The target was the bacterial XisI protein: MDTLDNYRRIIKDVLVPYTQIPYSYAAIECKTVFDSENDSYLLVTLGWDGAKRIHGCLVHIDIIDGKIWVQRDDTEDGVTYELEAAGIPKDKIVLAFHPQNVRQHTGYAVA

The starting nanobody, numbered sequentially rather than by an antibody scheme, was: QLQLVESGGGLVQAGGSLRLSCTASGRMRDAGWFRQGPGKEREFVALISKNGRDIYYADSVKGRFTISRDNAKNTLYLQMNSLKSEDTAVYYCAAREDDLSYYSDDFYWGKGTRVTVSS

Modelled complex:
Amino acid sequence: MDTLDNYRRIIKDVLVPYTQIPYSYAAIECKTVFDSENDSYLLVTLGWDGAKRIHGCLVHIDIIDGKIWVQRDDTEDGVTYELEAAGIPKDKIVLAFHPQNVRQHTGYAVA
Amino acid sequence: QLQLVESGGGLVQAGGSLRLSCTASGRMRDAGWFRQGPGKEREFVALISKNGRDIYYADSVKGRFTISRDNAKNTLYLQMNSLKSEDTAVYYCAAREDDLSYYSDDFYWGKGTRVTVSS
């Protein structure tokens, strides 16, 4: 298994368990949308809170030029820690949801 | 729409301390402080994640400033110690809203609180 295939496996392993978390809201679920062809991996929250439509991106991760671009992370504990714990080096992770003047202070890759 | 109100700014002598507070109208995800000095661009000061686990500082403030949050009160803090004249700036609270129906992932910004450090 090459390095990129290992990253793809790690991303999926980190994201899939979120679909199995029971929500206190009866009508809300979390769904994966994996595009392995273009290396885009999403968690989408969808459902209803009473009459209010819930639909949003909880997590969006891309692989770009061999690095893991975290485009959005709205999870309670942050998926970045789980990616690191599973073996992705900090210099291969970009916190893309932060502007450049924040990224340079995080210890992760800037780009 | 998240509203942020800073307080705690003022005039202080070099070497002194101030504590800034920012109260949000709702729950915050990542939240932080930026500042803009006279004739300068707005710069990053500190950021803290929703659960408080990830904390980042600009090199110019490391060891002197401490960011913290109280999620029960929707409040963000910046403890500023060993203040220097170069810390003189308008300090802005910035935070992302913690809302499941959110369509934008931008920072919301307060109006700022002025800190003046006299020599």
């Amino acid at each position: 298994m090459d390095t990129l295939d290992n990253y793809r496996r790690i991303i999926k392993d980190v994201l899939v368990p979120y679909t199995q978390i029971p929500y206190s809201y009866a009508a809300i679920e979390c769904k994966t949308v994996f595009d392995s062809e273009n290396d885009s991996y999403l968690l989408v929250t969808l459902g209803w809170d009473g009459a209010k439509r819930i639909h949003g991106c909880l997590v969006h991760i891309d692989i770009i030029d061999g690095k893991i671009w975290v485009q959005r992370d709205d999870t309670e504990d942050g998926v970045t820690y789980e990616l690191e714990a599973a073996g992705i080096p900090k210099d291969k992770i970009v916190l893309a949801f932060h502007p450049q003047n924040v990224r340079q202070h995080t210890g992760y890759a800037v780009a | 729409q998240l509203q942020l109100v800073e307080s705690g700014g003022g005039l202080v002598q070099a070497g002194g301390s101030l504590r800034l507070s920012c109260t949000a109208s709702g729950r915050m995800r990542d939240a932080g402080w930026f500042r803009q000095g006279p004739g300068k661009e707005r710069e990053f000061v500190a950021l803290i994640s929703k659960n408080g686990r990830d904390i980042y500082y600009a090199d110019s403030v490391k060891g002197r400033f401490t960011i913290s949050r109280d999620n029960a009160k929707n409040t963000l803090y910046l403890q500023m110690n060993s203040l220097k004249s170069e810390d003189t700036a308008v300090y802005y609270c910035a935070a992302r809203e913690d809302d499941l129906s959110y369509y934008s992932d931008d920072f919301y910004w307060g109006k700022g609180t002025r800190v003046t450090v006299s020599s």

Nothing here was measured experimentally; all structures and binding effects are computational predictions.

## Mutant 1: K50R/Y56Q/S101E

In the starting design, the first reference, binder K50 formed a salt bridge with target E76, Y56 rested against target T106, and S101 hydrogen-bonded to target K52. In the K50R/Y56Q/S101E variant, predicted recognition of the target was far poorer. No reliable bound arrangement emerged, and the loss could not be assigned to any one swap.

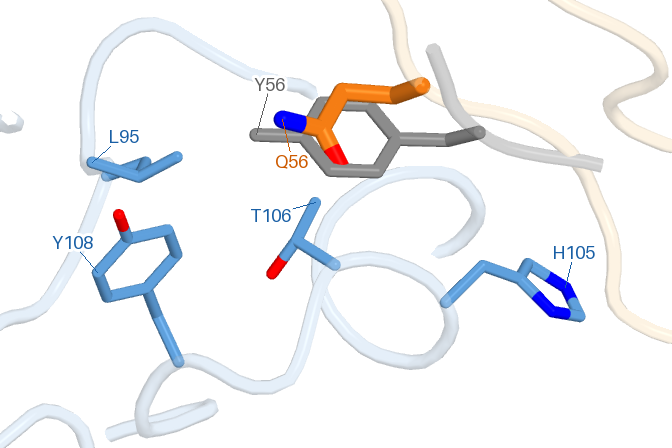
Y56Q near target L95, H105, T106 and Y108, with the old side chain gray, the new one orange and target residues blue. In every panel, a dashed line is a polar contact in that particular model; the text counts only contacts that most of the models share.

## Mutant 2: Y56E

This swap changed only the tyrosine lying against target T106. Once Y56E was made, the modelled interaction was severely undermined. The binder could not be placed with confidence. Glutamate probably made a poor substitute because it put a charge where a largely nonpolar ring had covered the target.

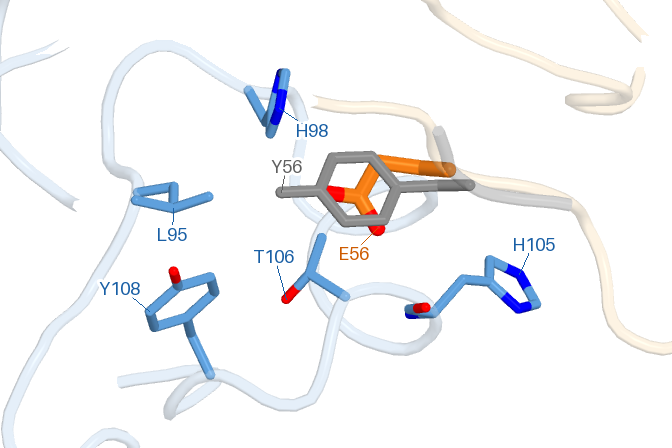
Y56E near target L95, H98, H105, T106 and Y108.

## Mutant 3: S101N

Binder S101, the hydrogen-bond partner of target K52, became asparagine. The S101N mutation was predicted to spare affinity, and the reference stayed unchanged. Asparagine only grazed target residues 52 to 55, while binder N51 gained a hydrogen bond to the backbone of target E76. The serine's bond therefore seemed dispensable.

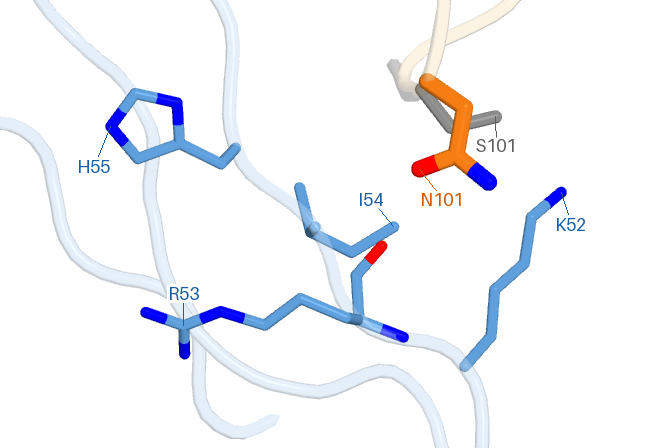
S101N beside target K52, R53, I54 and H55.

## Mutant 4: R96Y/E97R

Binder R96 lay against target F97 and hydrogen-bonded to its backbone; binder E97 had no stable contact. With R96Y/E97R made, binding was expected to be comparable, and neither swap was kept. Y96 preserved the hydrogen bond and both touched and bonded to target H98, while binder R97 found no partner. Tyrosine apparently had the reach and donor group to stand in for arginine.

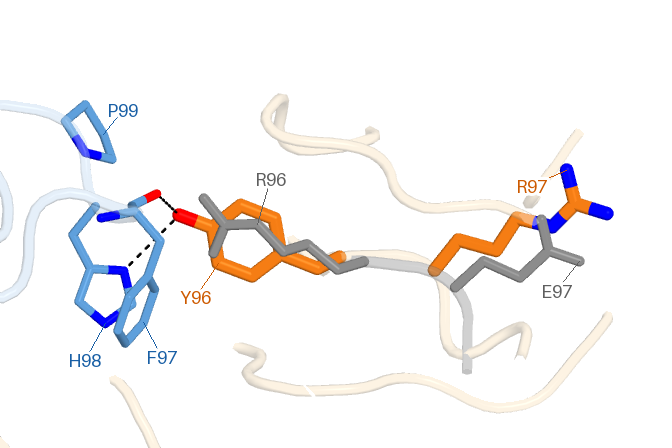
R96Y/E97R with target F97, H98 and P99.

## Mutant 5: R29H/D105N

Binder R29 formed a salt bridge with target D74 and bonded to the backbone of target D73, close to the like-charged target R72. Binder D105 formed a salt bridge with that arginine. The R29H/D105N mutant was predicted to bind less avidly than the reference. H29 still touched target D74, but N105 merely brushed target Q71 and F97. Losing both salt bridges was the likely cost.

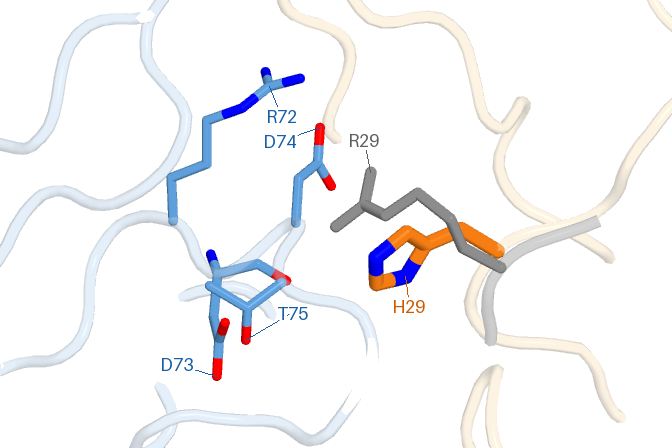
R29H beside target R72, D73, D74 and T75.

## Mutant 6: R29K/D106E

The arginine paired with target D74 became lysine, and binder D106, which had no lasting contact, became glutamate. In the R29K/D106E variant, computed recognition was intact, though the reference was not replaced. K29 kept the salt bridge but not the bond to the backbone of target D73, suggesting that charge mattered more than arginine's extra hydrogen bonding.

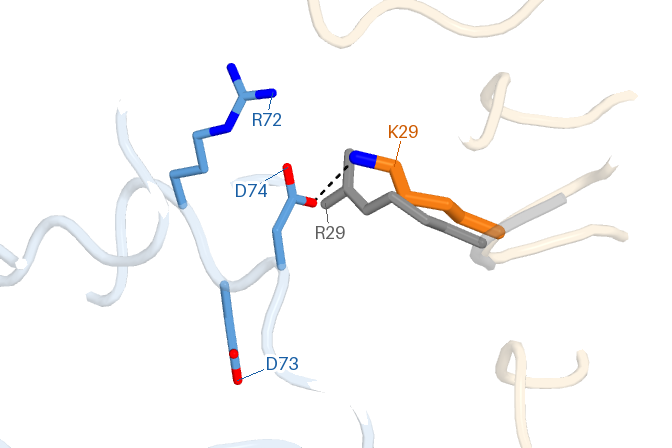
R29K beside target R72, D73 and D74.

## Mutant 7: R29L

Here leucine replaced the same arginine facing target D74. Once R29L was made, the predicted interaction was undermined. No dependable pose was available to inspect, but leucine cannot form a salt bridge, so this single swap supported the case for a positive charge at binder position 29.

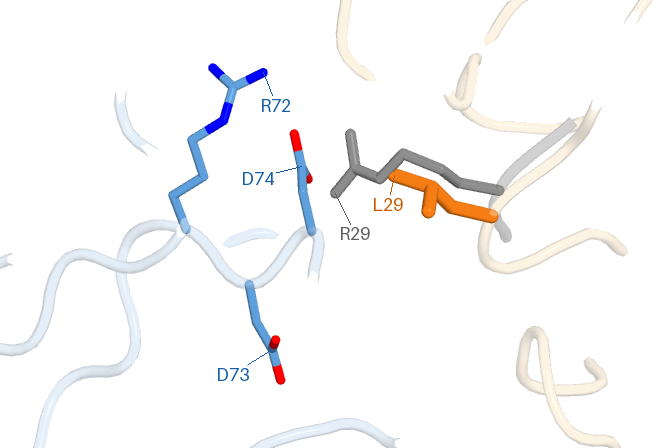
R29L beside target R72, D73 and D74.

## Mutant 8: R96I/L100P/D105N

In the reference, binder R96 bonded to the backbone of target F97, L100 skimmed target I28, I54 and G56, and D105 paired with target R72. The R96I/L100P/D105N combination compromised predicted affinity. I96 hardly reached target F97, which N105 now leaned on, and P100 made no consistent contact. The lost hydrogen bond and salt bridge could both have contributed.

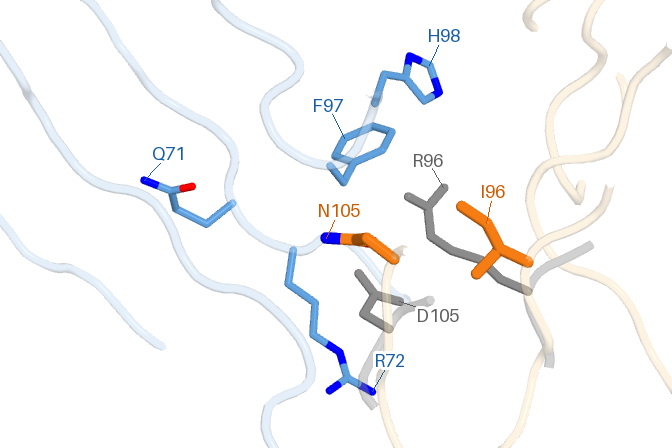
D105N and R96I with target Q71, R72, F97 and H98.

## Mutant 9: R96I

This mutant isolated the swap at binder R96, the neighbor of target F97. With R96I alone, binding was expected to be poorer. The bound arrangement was uncertain. Unlike arginine and tyrosine, the short, branched isoleucine side chain cannot donate a hydrogen bond to the target backbone, which plausibly explained the difference.

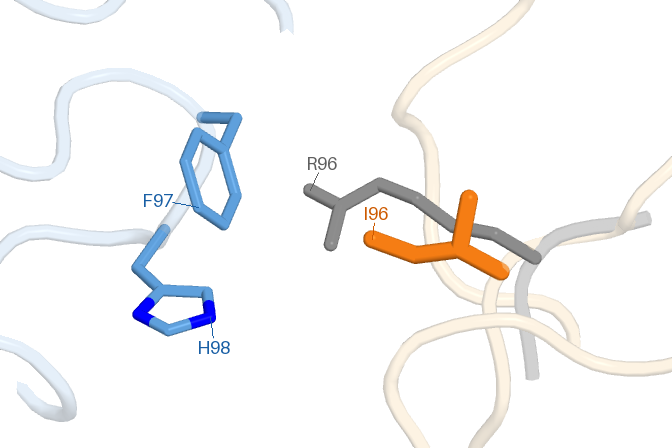
R96I beside target F97 and H98.

## Mutant 10: R29K/Y102D

Binder R29 was paired with target D74, whereas Y102 made only glancing contact with target R72. In the R29K/Y102D variant, predicted recognition was better, and it became the reference. K29 retained the salt bridge, and the backbone of D102 hydrogen-bonded to target R72. Since R29K had been neutral alongside D106E, aspartate was the likelier source of the gain, although this pair did not isolate it.

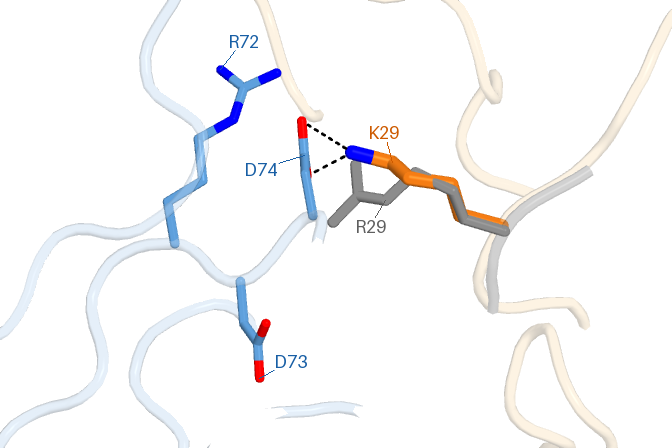
R29K with target R72, D73 and D74.

## Mutant 11: Y56L/S101N/Y103W

In the new reference, binder Y56 touched target T106 and S101 bonded to target K52. Binder Y103 lay against target H55, bonded to its backbone, and used its own backbone to bond to target R72. Once Y56L/S101N/Y103W was made, the modelled interaction was preserved at about the reference level, and the swaps were not kept.

L56 still covered target T106, and N101 bonded to the backbone of target R53 and H55. W103 kept the tyrosine's bonds while spreading over target V44, H55, G56 and C57. These gains may have been offset, since binder K50 lost its salt bridge to target E76.

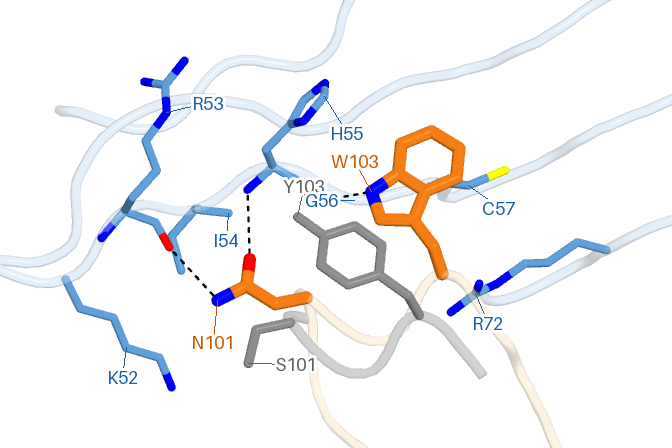
Y103W and S101N with target residues 52 to 57 and R72.

## Mutant 12: Y56L/L100P

Binder Y56 sat against target T106, and L100 now rested on target I54. The Y56L/L100P combination was computed to compromise affinity. L56 maintained its contact, but P100 had no steady partner. A smaller side chain at 56, lost packing at 100, or both could have been responsible.

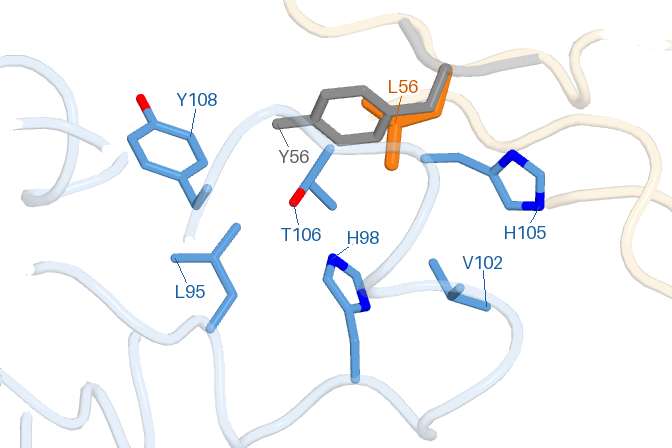
Y56L near target L95, H98, V102, H105, T106 and Y108.

## Mutant 13: K29R/G52A/D102Y

Two swaps restored the starting residues at binder K29 and D102, the partners of target D74 and R72; the third changed binder G52, which had no stable contact. With K29R/G52A/D102Y made, binding was expected to be poorer. Y102 settled against target R72 and D74, while binder Y103 lost its hold on target H55 and R72. The loop may have shifted, though G52A could not be excluded as a cause.

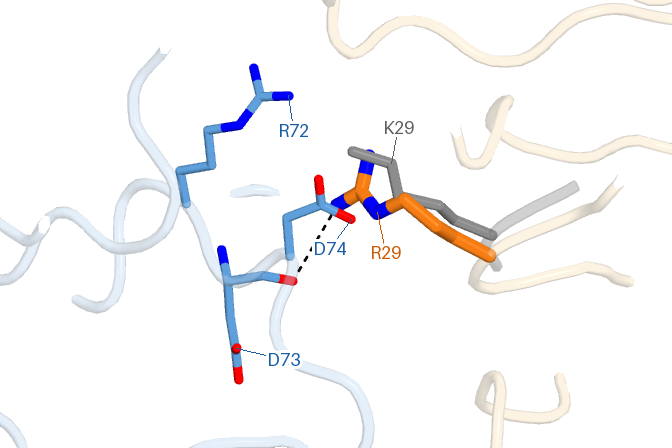
K29R beside target R72, D73 and D74.

## Mutant 14: L47I/Y103W/D105N

Binder L47 scarcely reached target H98 and V102, and Y103 engaged target H55 and R72. Binder D105 touched target R72 but also sat near the like-charged target D74. The L47I/Y103W/D105N mutant was predicted to bind more avidly than the reference, and replaced it.

I47 now pressed against target H98. W103 covered target V44, H55, G56 and C57 with its hydrogen bonds intact, and N105 stayed against target R72. Broader packing and relief of charge repulsion probably helped, but no swap could be credited individually.

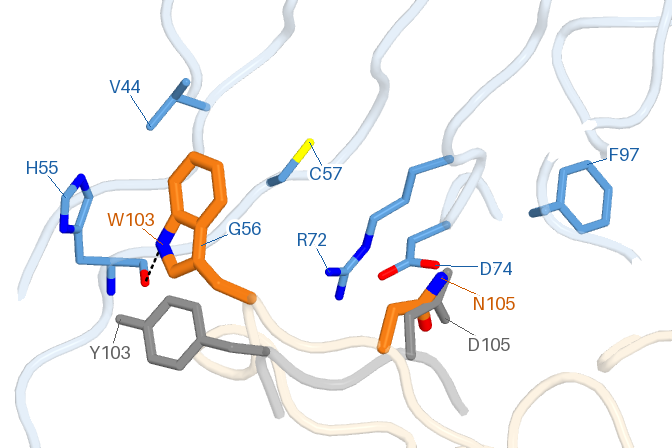
Y103W and D105N with target V44, H55, G56, C57, R72, D74 and F97.

## Mutant 15: L100P

In this reference, the backbone of binder L100 hydrogen-bonded to target T45. In the L100P variant, predicted recognition was better, and the swap was carried forward. Proline only brushed target T45 and residues 54 to 57, but binder S101 gained a bond to the backbone of target R53.

Proline restricts backbone motion and may have steadied a loop shape suited to W103. Both earlier mutants containing L100P had fared worse, but they carried Y103 and other swaps, so the benefit may have depended on context.

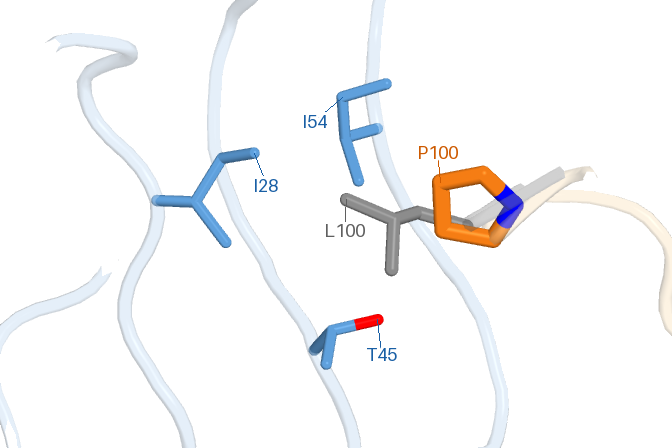
L100P near target I28, T45 and I54.

## Mutant 16: D102Y

Binder D102, whose backbone bonded to target R72, reverted to tyrosine. Once D102Y was made, the predicted interaction was greatly weakened. That bond survived, although binder S101 lost its bond to target R53. The contacts did not explain so large a drop; aspartate may have acted through loop shape or longer-range electrostatics.

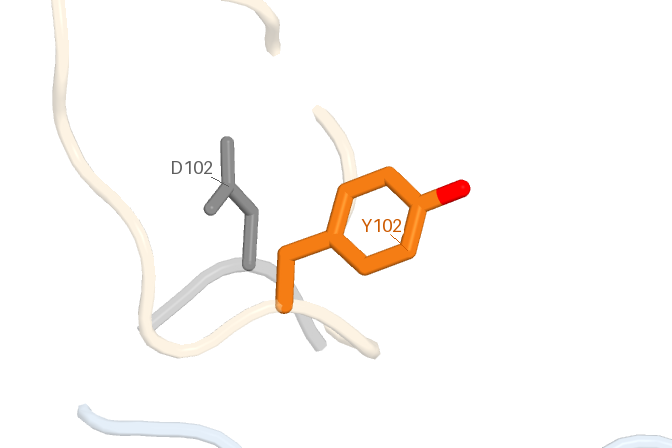
D102Y, with no target residue near enough to be drawn.

## Mutant 17: I47S/S101E/F107M

Binder I47 and F107 lay against target H98 and P99, respectively, and S101 bonded to the backbone of target R53. The I47S/S101E/F107M combination sharply compromised predicted affinity. S47 only grazed target V102, and M107 had no persistent contact. E101 formed a salt bridge with target K52, but binder D99 lost its own bridge to that lysine. The mutant apparently traded one ion pair for another while surrendering nonpolar packing.

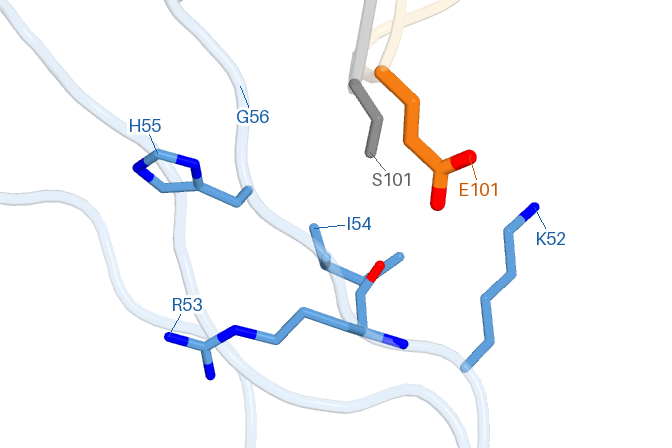
S101E beside target K52, R53, I54, H55 and G56.

## Mutant 18: S101N

Binder S101, now bonded to the backbone of target R53, again became asparagine. With S101N made, binding was expected to be comparable, and serine stayed. N101 bonded to the backbone of both target R53 and H55, but binder D99 lost its salt bridge to target K52, perhaps cancelling the gain.

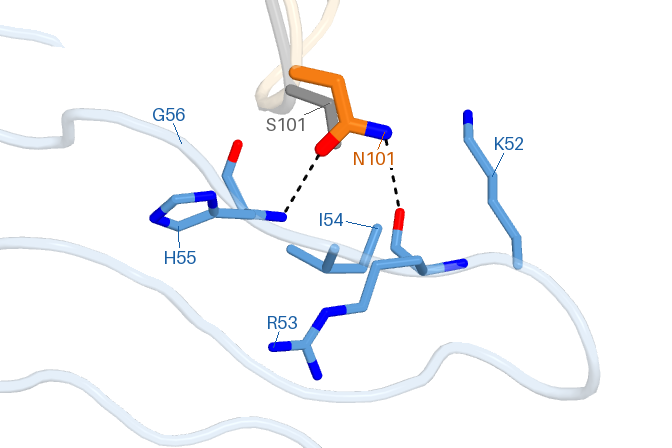
S101N beside target K52, R53, I54, H55 and G56.

## Mutant 19: D54S/D102S

Binder D54 touched and hydrogen-bonded to target Y81, while the backbone of D102 bonded to target R72. The D54S/D102S mutant was predicted to bind less avidly than the reference. Both serines kept those bonds, but S54 no longer packed against target Y81, and binder S101 lost its bond to target R53. Reduced packing or the loss of either negative charge might have accounted for the decline.

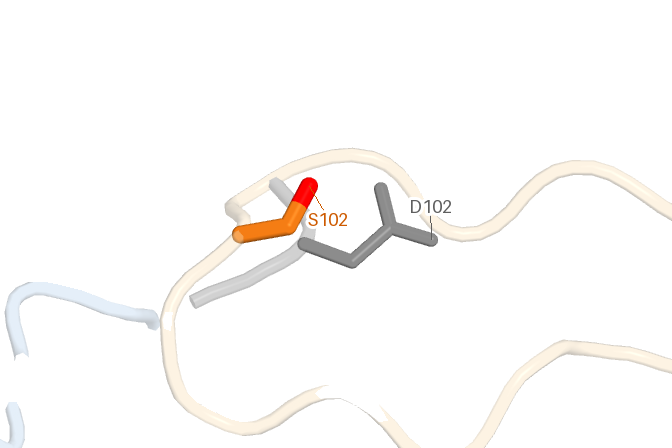
D102S, with no target residue close enough to appear.

## The final design and what XisI wants

The best design was mutant 15, which carried R29K/L47I/L100P/Y102D/Y103W/D105N and was predicted to bind far better than the start.

Its sequence was: QLQLVESGGGLVQAGGSLRLSCTASGRMKDAGWFRQGPGKEREFVAIISKNGRDIYYADSVKGRFTISRDNAKNTLYLQMNSLKSEDTAVYYCAAREDDPSDWSNDFYWGKGTRVTVSS

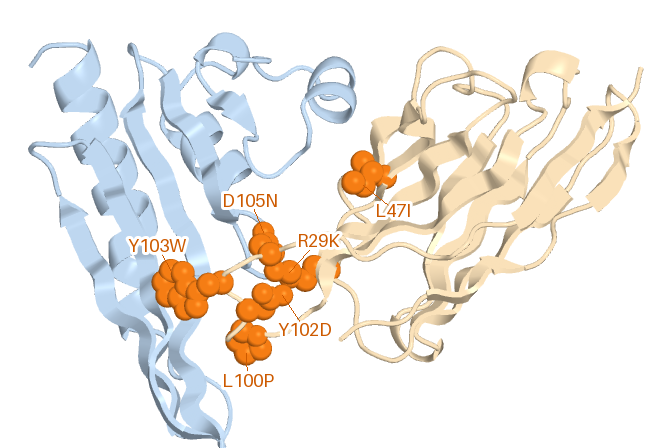
The whole final complex, with the target pale blue, the binder pale orange and side chains that differ from the start as orange spheres.

Around target R72 and D74, the predictions favored lysine or arginine at binder position 29 and aspartate at 102. The best loop also placed tryptophan at 103 across target V44 and H55 to C57, with neutral asparagine at 105, although those swaps arrived together. Proline at 100 helped in that setting, and either serine or asparagine suited 101.

Along target F97 to T106, the predictions favored a long hydrogen-bond donor at binder position 96 and nonpolar coverage, supplied by binder F34, F44, I47, Y56 and F107. Polar contacts completed the modelled interface: binder K50 and N51 with target E76, binder D54 with target Y81, and binder D99 with target K52.

Single swaps argued against leucine at binder position 29, glutamate at 56, isoleucine at 96 and tyrosine at 102. Combined swaps cautioned, less directly, against giving up packing at 47, 54 and 107. A new hydrogen bond or salt bridge did not ensure better predicted binding, particularly when an existing one disappeared alongside it.